Student: What surface of the target does this antibody cover?

Tutor: The target is a bacterial DUF6966 domain-containing protein. The Fv covers a helical face, a neighboring glycine-rich loop bearing a methionine, and a polar stretch beyond. All structures and binding outcomes here come from assessing modelled interfaces, not from measurement.

Student: The target sequence is: MILRETTDILREIELLLESCKVGYAVIPKKYREELEKLSSDDSSGNQSVLSEIKRNMFAGMGSLNDVWISEDNGHVVKDEVSVNKELERLRNKLRQILENY

The starting Fv is: VH: DVQLQESGPSLVKPSQTLSLTCSVTGDSIGINFWSWIRKFPGNRLEYMGYVDPKGGTNYNPSLKSRISITRDTSKNQYYLDLNSVTTEDTATYYCANPKGDYWGQGTLVTVSA VL: DIVLTQSPATLSVTPGNSVSLSCRASQSIENSLHWYQQKSHESPRLLIKYASTLESGIPSRFRGRGRGTRFRLSINSVETEDFGMYFCQQSYRFKFTFGGGTKLEIK

A model of the two together, with the target as the first chain:
């Protein structure tokens, strides 16, 4: 449940960032792939990855919290307002899922 | 544990290119962001720029015409090139991750005739 | 360009007393403000991230607060190892700048 929900959100973030050529996309991809390789019964491994996502993607500068999609940041952007609104929605959803964990 | 180490010349002549290397151990540079920061005489810090996991860069606007940050993932190193230096570029140069929890020890580069 | 202005430039304090250092941003940076300590001949050391989150291993006498444009670092009962430079740094929208620093020195 939390693992599947987390994996799905990481995939959505990855795809959004890739569609705009955002280099940060490598990070949600890495964690999505790590979670997809784990058995749902490997609670120690799953807890370790979820804790690392929480610590690395939300609790440090240069994390997902700081990501902004813009041409000034070197990204390919059709509608800067729209893509960042979607990014904020996904970021908040992931943060909320991990806080309930 | 992650360790960063700057290397390069300690003295550079004006108008030349300042070239530094950051060697990283304990983590792969290919999947992370890596940055250069400098500290001027008088203790002012300046963020210079970073390189992202795909080799993309973002530079301080005041340096944008002179700076290049590159990487070599096979050597686990990333680099600073600062062109057309003047004595105002004399500083201690640090490599660091943008998160700010891993820093090199710093290297003083003096720009003098 | 986001400018961070730190005040005071120098702060003299007797060990055991408490101090507060200020950082003001030229525009809102939400909570994307971090605090570093730098002692003589050392590299900067991250103290506080995202305005108020204490970095692992940092003593609880350090406290950060603020949001928007005004931020403060407080040190309760300053110890002799706390003297040195303090810098704020912002990371808003993956752009990074430093404040000018505050020197904390013994009175």
């Amino acid at each position: 449940m939390i693992l599947r929900e987390t994996t799905d959100i990481l995939r959505e973030i990855e795809l959004l960032l890739e569609s705009c050529k955002v280099g940060y996309a490598v990070i949600p991809k890495k964690y999505r792939e790590e979670l997809e390789k784990l058995s749902s019964d490997d609670s120690s491994g799953n807890q370790s990855v979820l804790s690392e996502i929480k610590r690395n993607m939300f609790a440090g500068m240069g994390s997902l919290n700081d990501v902004w999609i813009s041409e000034d940041n070197g990204h390919v952007v059709k509608d800067e307002v729209s893509v960042n609104k979607e990014l904020e929605r996904l970021r908040n959803k992931l943060r909320q899922i991990l806080e309930n964990y | 544990d992650v360790q960063l180490q700057e290397s390069g010349p300690s003295l550079v002549k004006p108008s030349q290119t300042l070239s530094l290397t950051c060697s990283v151990t304990g983590d792969s540079i290919g999947i992370n962001f890596w940055s250069w920061i400098r500290k001027f005489p008088g203790n002012r810090l300046e963020y210079m720029g970073y390189v992202d996991p795909k080799g993309g860069t973002n530079y301080n606007p005041s340096l944008k015409s002179r700076i290049s940050i590159t990487r070599d993932t096979s050597k686990n190193q990333y680099y600073l090139d600062l062109n057309s230096v003047t004595t105002e570029d004399t500083a201690t140069y640090y490599c660091a991750n943008p998160k700010g929890d891993y820093w090199g020890q710093g290297t003083l580069v003096t720009v003098s005739a | 360009d986001i400018v961070l202005t730190q005040s005071p430039a120098t702060l003299s304090v007797t060990p055991g007393n408490s101090v507060s250092l200020s950082c003001r941003a030229s525009q809102s940076i939400e909570n994307s403000l971090h605090w570093y300590q730098q002692k003589s001949h050392e590299s900067p050391r991250l103290l506080i991230k995202y305005a108020s989150t204490l970095e692992s291993g940092i003593p609880s006498r350090f406290r950060g607060r603020g949001r928007g444009t005004r931020f403060r670092l407080s040190i309760n009962s300053v110890e002799t190892e706390d003297f040195g430079m303090y810098f704020c740094q912002q990371s808003y929208r993956f752009k990074f700048t430093f404040g000018g620093g505050t020197k904390l020195e013994i009175k």

Numbering runs sequentially along each chain, and residues without a heavy-chain or light-chain label are the target's. The first round puts glutamine in place of light-chain Tyr50 and glycine in place of light-chain Ser91. What happens?

Tutor: The pair is predicted to strengthen binding and enters the parent sequence. Glutamine keeps the hydrogen bond to the Gly60 backbone, though bonds to Ser63 and Asp66 go. Light-chain His34 and Lys49 now reach Gly60, and light-chain Gln89 reaches Met61, so smaller residues may let the loop settle closer.

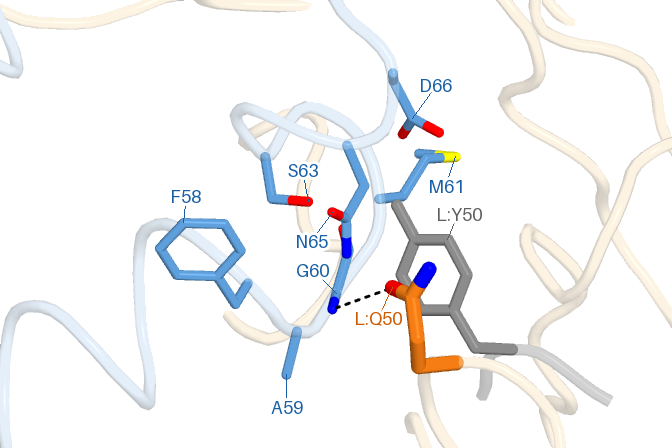
Light-chain Tyr50 to glutamine beside Ala59, Gly60 and Asp66, with the old side chain gray, the new orange and the target blue. Dashes in these pictures mark polar contacts in a single prediction; the text counts only contacts that most of the models share.

Student: What about aspartate in place of heavy-chain Asn58, with lysine and leucine in place of light-chain Tyr92 and Arg93?

Tutor: That design is far less likely to bind, by the model. The asparagine's starting hydrogen bond to Asn73 and the arginine's packing against Trp68 are at stake, but no reliable placement emerges to explain the loss.

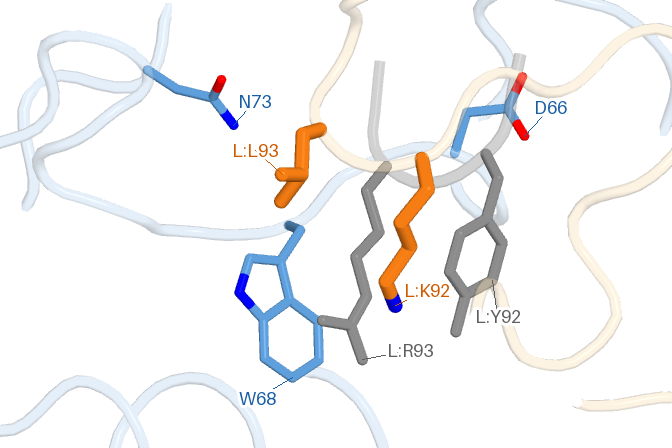
Light-chain Arg93 to leucine and Tyr92 to lysine, with Asp66, Trp68 and Asn73.

Student: And methionine in place of heavy-chain Lys54, threonine in place of light-chain Gly91 and alanine in place of light-chain Phe94?

Tutor: They come out far behind in the prediction. Methionine forfeits a salt bridge to Glu18, and alanine loses the ring's contacts with Gly62 and Val67. Threonine bonds to Asp66, but light-chain Ser32 stops doing so.

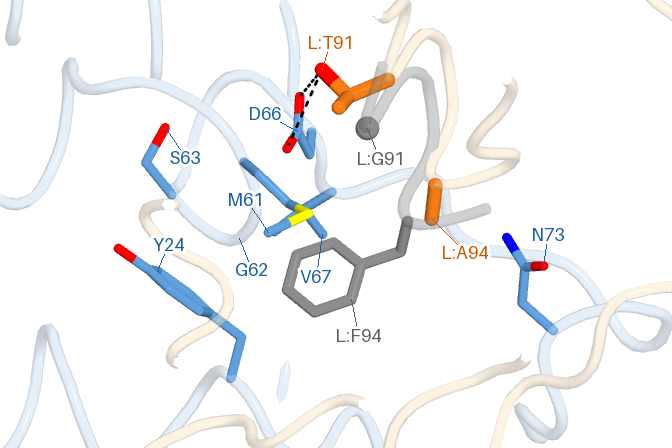
Light-chain Phe94 to alanine and Gly91 to threonine, near Met61, Asp66 and Val67.

Student: Next is leucine in place of heavy-chain Pro98 and tryptophan in place of light-chain Phe94.

Tutor: This is computed to be favorable, and both edits are kept. Proline only grazes Met61, whereas leucine rests against it, a good match for a greasy methionine. Tryptophan adds contact with Tyr24 and bonds to the Ser63 backbone instead of Asp66's. Either edit could be responsible.

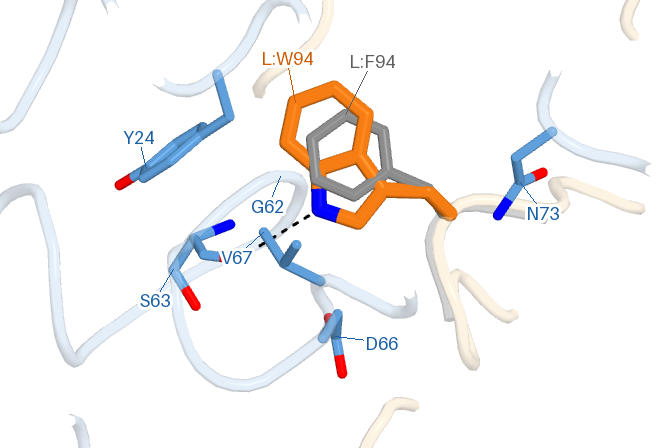
Light-chain Phe94 to tryptophan, among Tyr24, Ser63, Asp66 and Val67.

Student: How about isoleucine in place of light-chain Gln89 and histidine in place of light-chain Trp94?

Tutor: The result is predicted to bind much worse. Isoleucine still meets Met61, but histidine retains only Asp66, leaving Tyr24, Gly62 and Val67. Heavy-chain Ile31 also lets go of Lys30, suggesting a wider shift.

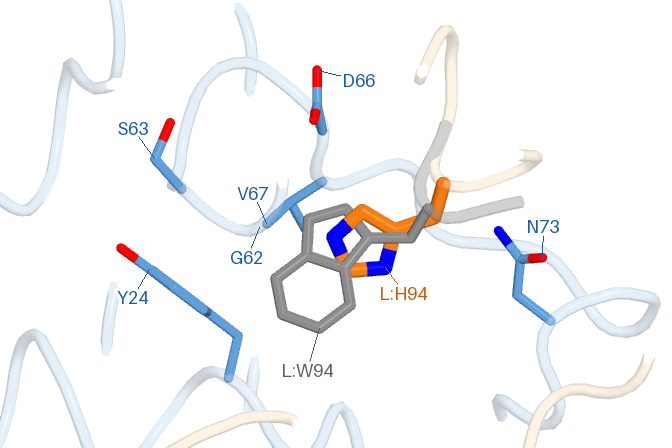
Light-chain Trp94 to histidine, with Tyr24, Gly62, Asp66 and Val67.

Student: Now aspartate in place of heavy-chain Ile29, threonine in place of light-chain His34 and glycine in place of light-chain Trp94?

Tutor: These come out ahead in the prediction and join the parent sequence. Glycine trades tryptophan's packing for a backbone hydrogen bond with Asp66, threonine eases off Met61, and aspartate only brushes Lys30. Meanwhile heavy-chain Ile31 gains Ile27 and heavy-chain Leu98 gains Gly62. Perhaps trimming the light chain helps the heavy chain seat itself.

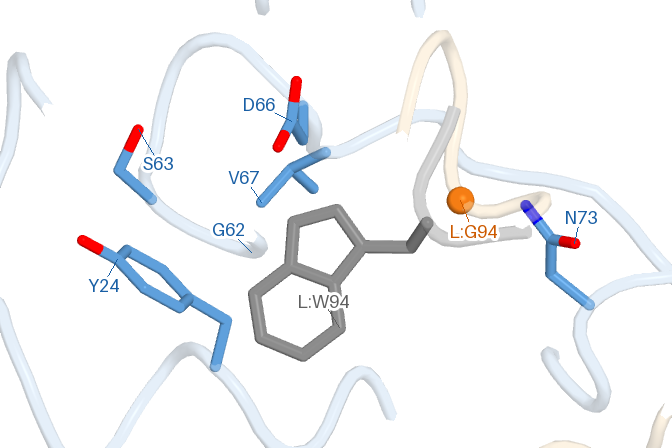
Light-chain Trp94 to glycine, beside Tyr24, Asp66 and Val67.

Student: What of histidine and arginine in place of light-chain Lys49 and Gln50?

Tutor: They are predicted to weaken binding. Both positions, one framework and one in CDR-L2, lose Gly60, and the arginine approaches the target's Arg95, where repulsion is plausible. Heavy-chain Lys99 also loses its backbone bonds to Asn56 and Ala59.

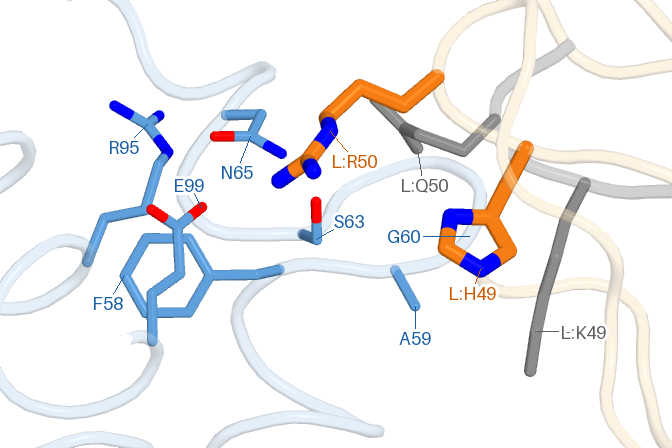
Light-chain Gln50 to arginine and Lys49 to histidine, near the target's Ala59, Gly60 and Arg95.

Student: And leucine in place of heavy-chain Phe33, with histidine in place of light-chain Gly94?

Tutor: The combination is computed to be strongly unfavorable. Phenylalanine in CDR-H1 lies against Gly23 and Tyr24, while leucine finds no lasting contact. A flat ring probably suits the exposed helix at a glycine. Histidine adds a bond to the Asp66 backbone without rescuing the design.

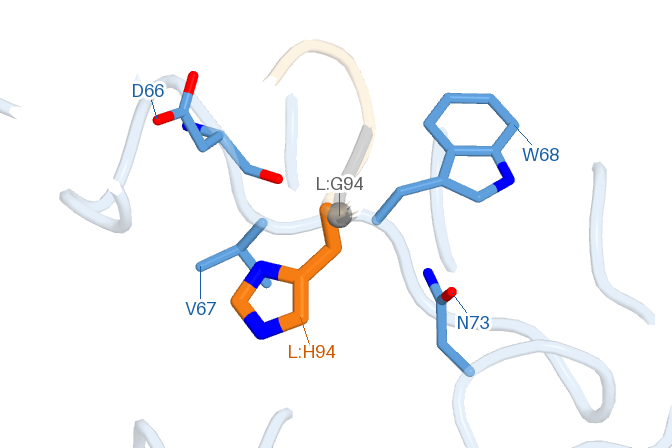
Light-chain Gly94 to histidine, next to Asp66 and Val67.

Student: Suppose we put tyrosine in place of both heavy-chain Phe33 and light-chain Arg93?

Tutor: Binding becomes much less likely, by the model. The parent residues touch Gly23, Tyr24 and Trp68, but the variant has no dependable arrangement, so contacts cannot tell us why.

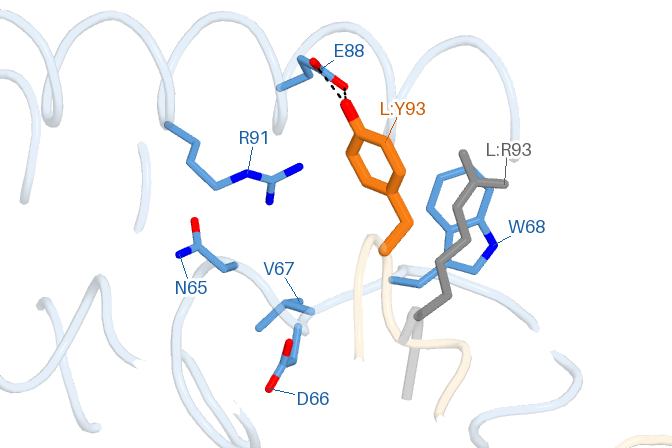
Light-chain Arg93 to tyrosine, with Asp66 and Trp68.

Student: Then arginine in place of heavy-chain Asp29 and leucine in place of heavy-chain Ile31?

Tutor: Predicted binding is about unchanged, so the parent sequence stays. Leucine covers Val26, Ile27 and Lys30 just as isoleucine does. Arginine forms salt bridges with Glu34 and Glu52 but sits near the positive Lys30, and these effects may cancel.

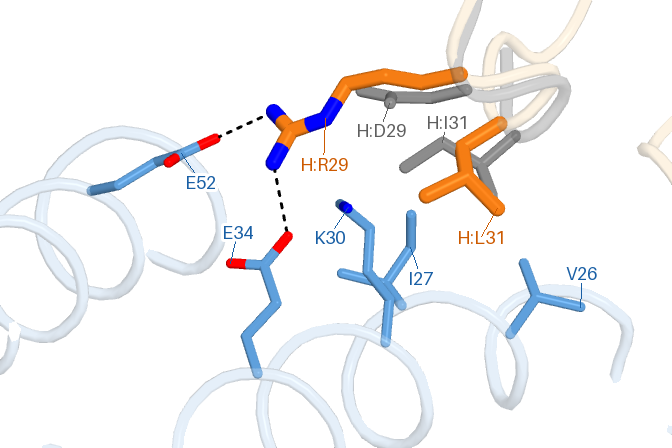
Heavy-chain Ile31 to leucine and Asp29 to arginine, by Val26, Lys30, Glu34 and Glu52.

Student: What about leucine in place of heavy-chain Phe33, with asparagine and tyrosine in place of light-chain Gln90 and Phe96?

Tutor: This falls far behind in the prediction. Leucine again abandons Gly23 and Tyr24, and tyrosine keeps Met61 but loses Gly62. Asparagine, like glutamine, hardly reaches Met61.

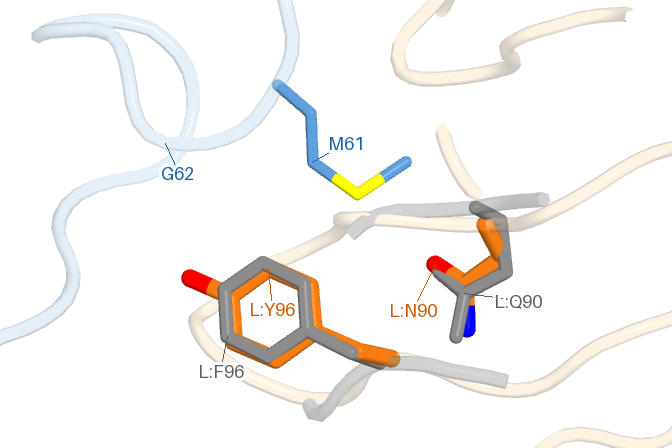
Light-chain Phe96 to tyrosine and Gln90 to asparagine, beside Met61 and Gly62.

Student: And proline and tyrosine in place of heavy-chain Ile31 and Phe33?

Tutor: Together they are predicted to weaken binding greatly. Proline touches Tyr24 and Ile27 but gives up Val26 and Lys30. Tyrosine keeps the ring's contacts and bonds to the Tyr24 backbone, yet heavy-chain Lys99 loses its backbone bonds. Either the rigid proline or the added hydroxyl might displace the heavy chain.

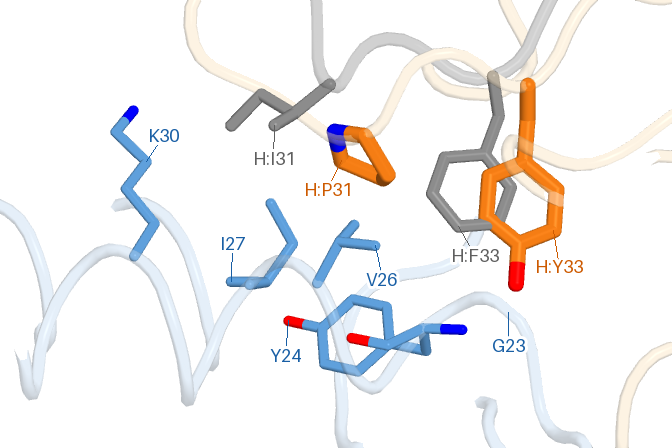
Heavy-chain Ile31 to proline and Phe33 to tyrosine, against Gly23, Tyr24, Val26 and Lys30.

Student: Next, phenylalanine in place of both heavy-chain Ile31 and light-chain Arg93, and tyrosine in place of heavy-chain Thr57?

Tutor: The set is computed to be very unfavorable. Both phenylalanines preserve their predecessors' contacts, tyrosine merely skims Asn73 and Gly74, and heavy-chain Lys64 gains a salt bridge to Asp72. The contacts leave this drop unexplained.

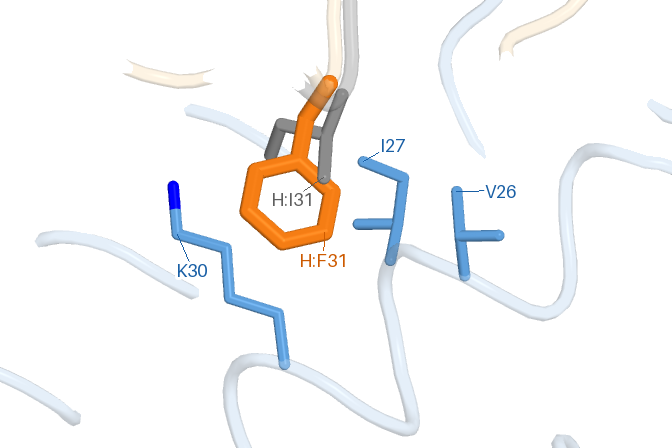
Heavy-chain Ile31 to phenylalanine, over Val26, Ile27 and Lys30.

Student: How about tyrosine in place of heavy-chain Leu98 and light-chain Phe96, with lysine in place of light-chain Arg93?

Tutor: That is predicted to bind worse. Lysine preserves the contacts with Trp68 and Asn73, but neither tyrosine holds Met61. Losing this nonpolar cover from both CDR3 loops is a likely cost.

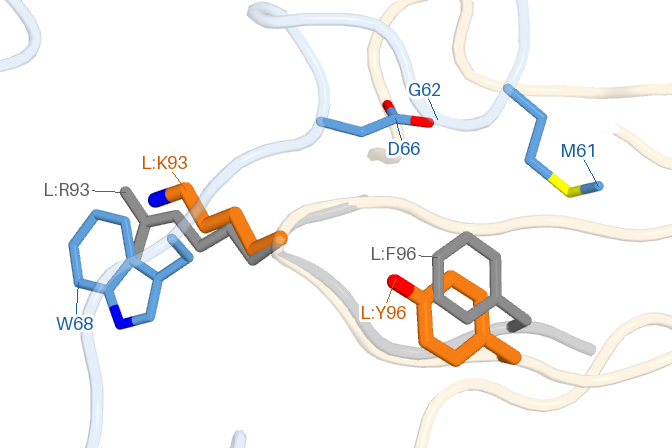
Light-chain Arg93 to lysine and Phe96 to tyrosine, with Met61, Gly62 and Trp68.

Student: And lysine in place of heavy-chain Ile31, with threonine in place of heavy-chain Lys54?

Tutor: They come out roughly level in the prediction and are not kept. The new lysine retains Val26 and Lys30 but loses Ile27, and threonine withdraws from Val26. A new salt bridge between heavy-chain Asp29 and Lys30 may compensate.

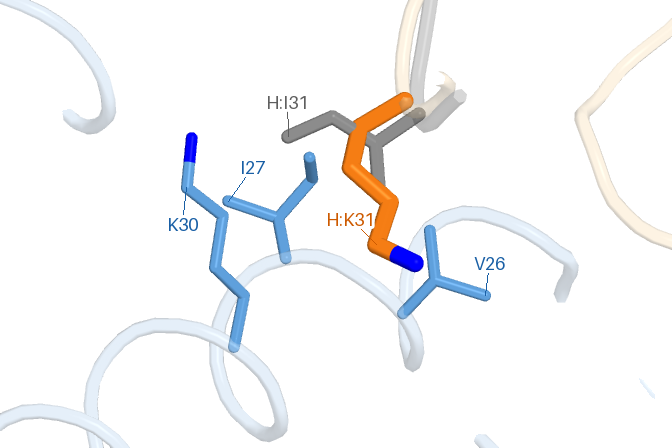
Heavy-chain Ile31 to lysine, near Val26, Ile27 and Lys30.

Student: What does methionine do in place of both light-chain Thr34 and Gln50?

Tutor: It makes binding less likely, by the model. The first methionine gains Met61 and the second lies along Ala59 and Gly60, but it cannot supply glutamine's hydrogen bond to the backbone. Light-chain Phe96 also loses Gly62. Extra nonpolar contact apparently doesn't repay these losses.

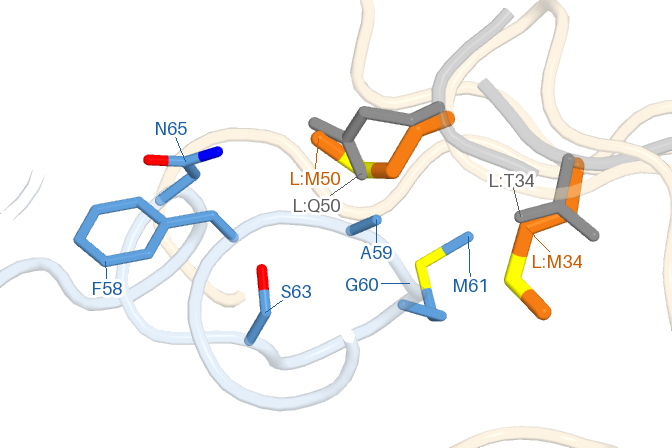
Light-chain Gln50 and Thr34 to methionine, around Ala59, Gly60 and Met61.

Student: And aspartate in place of light-chain Ser32 and Gly94, with isoleucine in place of light-chain Arg93?

Tutor: The design comes out behind in the prediction. Serine's hydrogen bond to Asp66 gives way to a carboxylate close to that acid, which probably repels it. The other two positions keep their contacts with Asp66, Trp68 and Asn73.

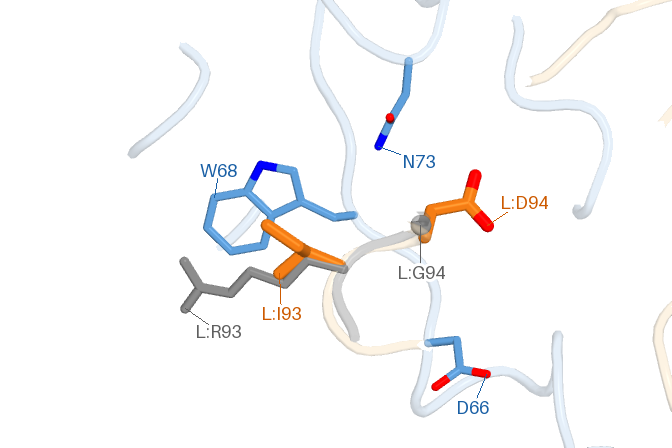
Light-chain Arg93 to isoleucine and Gly94 to aspartate, beside Asp66, Trp68 and Asn73.

Student: Which design is best overall?

Tutor: The parent sequence from round six, predicted to bind far better than the start, with a confidently modelled interface. It carries heavy-chain Asp29 and Leu98 and light-chain Thr34, Gln50, Gly91 and Gly94.

Its sequence is: VH: DVQLQESGPSLVKPSQTLSLTCSVTGDSDGINFWSWIRKFPGNRLEYMGYVDPKGGTNYNPSLKSRISITRDTSKNQYYLDLNSVTTEDTATYYCANLKGDYWGQGTLVTVSA VL: DIVLTQSPATLSVTPGNSVSLSCRASQSIENSLTWYQQKSHESPRLLIKQASTLESGIPSRFRGRGRGTRFRLSINSVETEDFGMYFCQQGYRGKFTFGGGTKLEIK

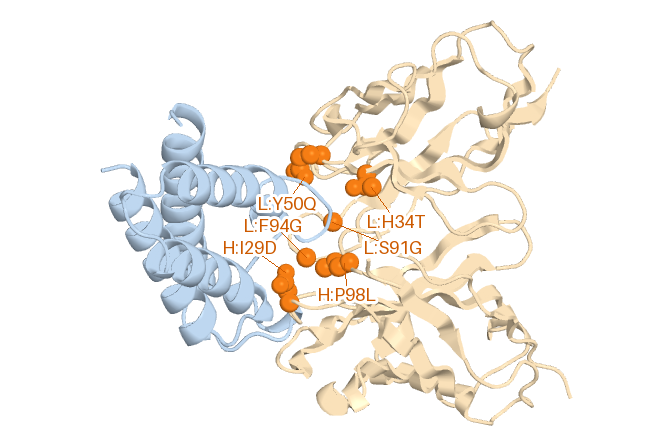
The final complex, with the target pale blue, the binder pale orange and side chains that differ from the start as orange spheres.

Student: So what does this target want?

Tutor: Every round combines edits, so individual preferences are inferences. The predictions favor nonpolar cover for Met61 and Gly62 from heavy-chain Leu98 and light-chain Phe96, with hydrogen bonds to nearby target backbone from light-chain Gln50 and heavy-chain Lys99. On the helix, they favor heavy-chain Phe33 against Gly23 and Tyr24, and a residue such as isoleucine or leucine at heavy-chain 31 across Val26, Ile27 and Lys30.

In the polar stretch, light-chain Ser32 and the backbone of light-chain Gly94 bond to Asp66, light-chain Arg93 lies against Trp68, and light-chain Lys95 pairs with Asp72. Light-chain 94 follows no simple size rule, since glycine and tryptophan both appear in improved designs.

The predictions argue against like charges beside Asp66 or the target's Arg95, tyrosines around Met61, and leucine or tyrosine at heavy-chain 33. Every design replacing light-chain Arg93 also falls behind, so it is best left in place.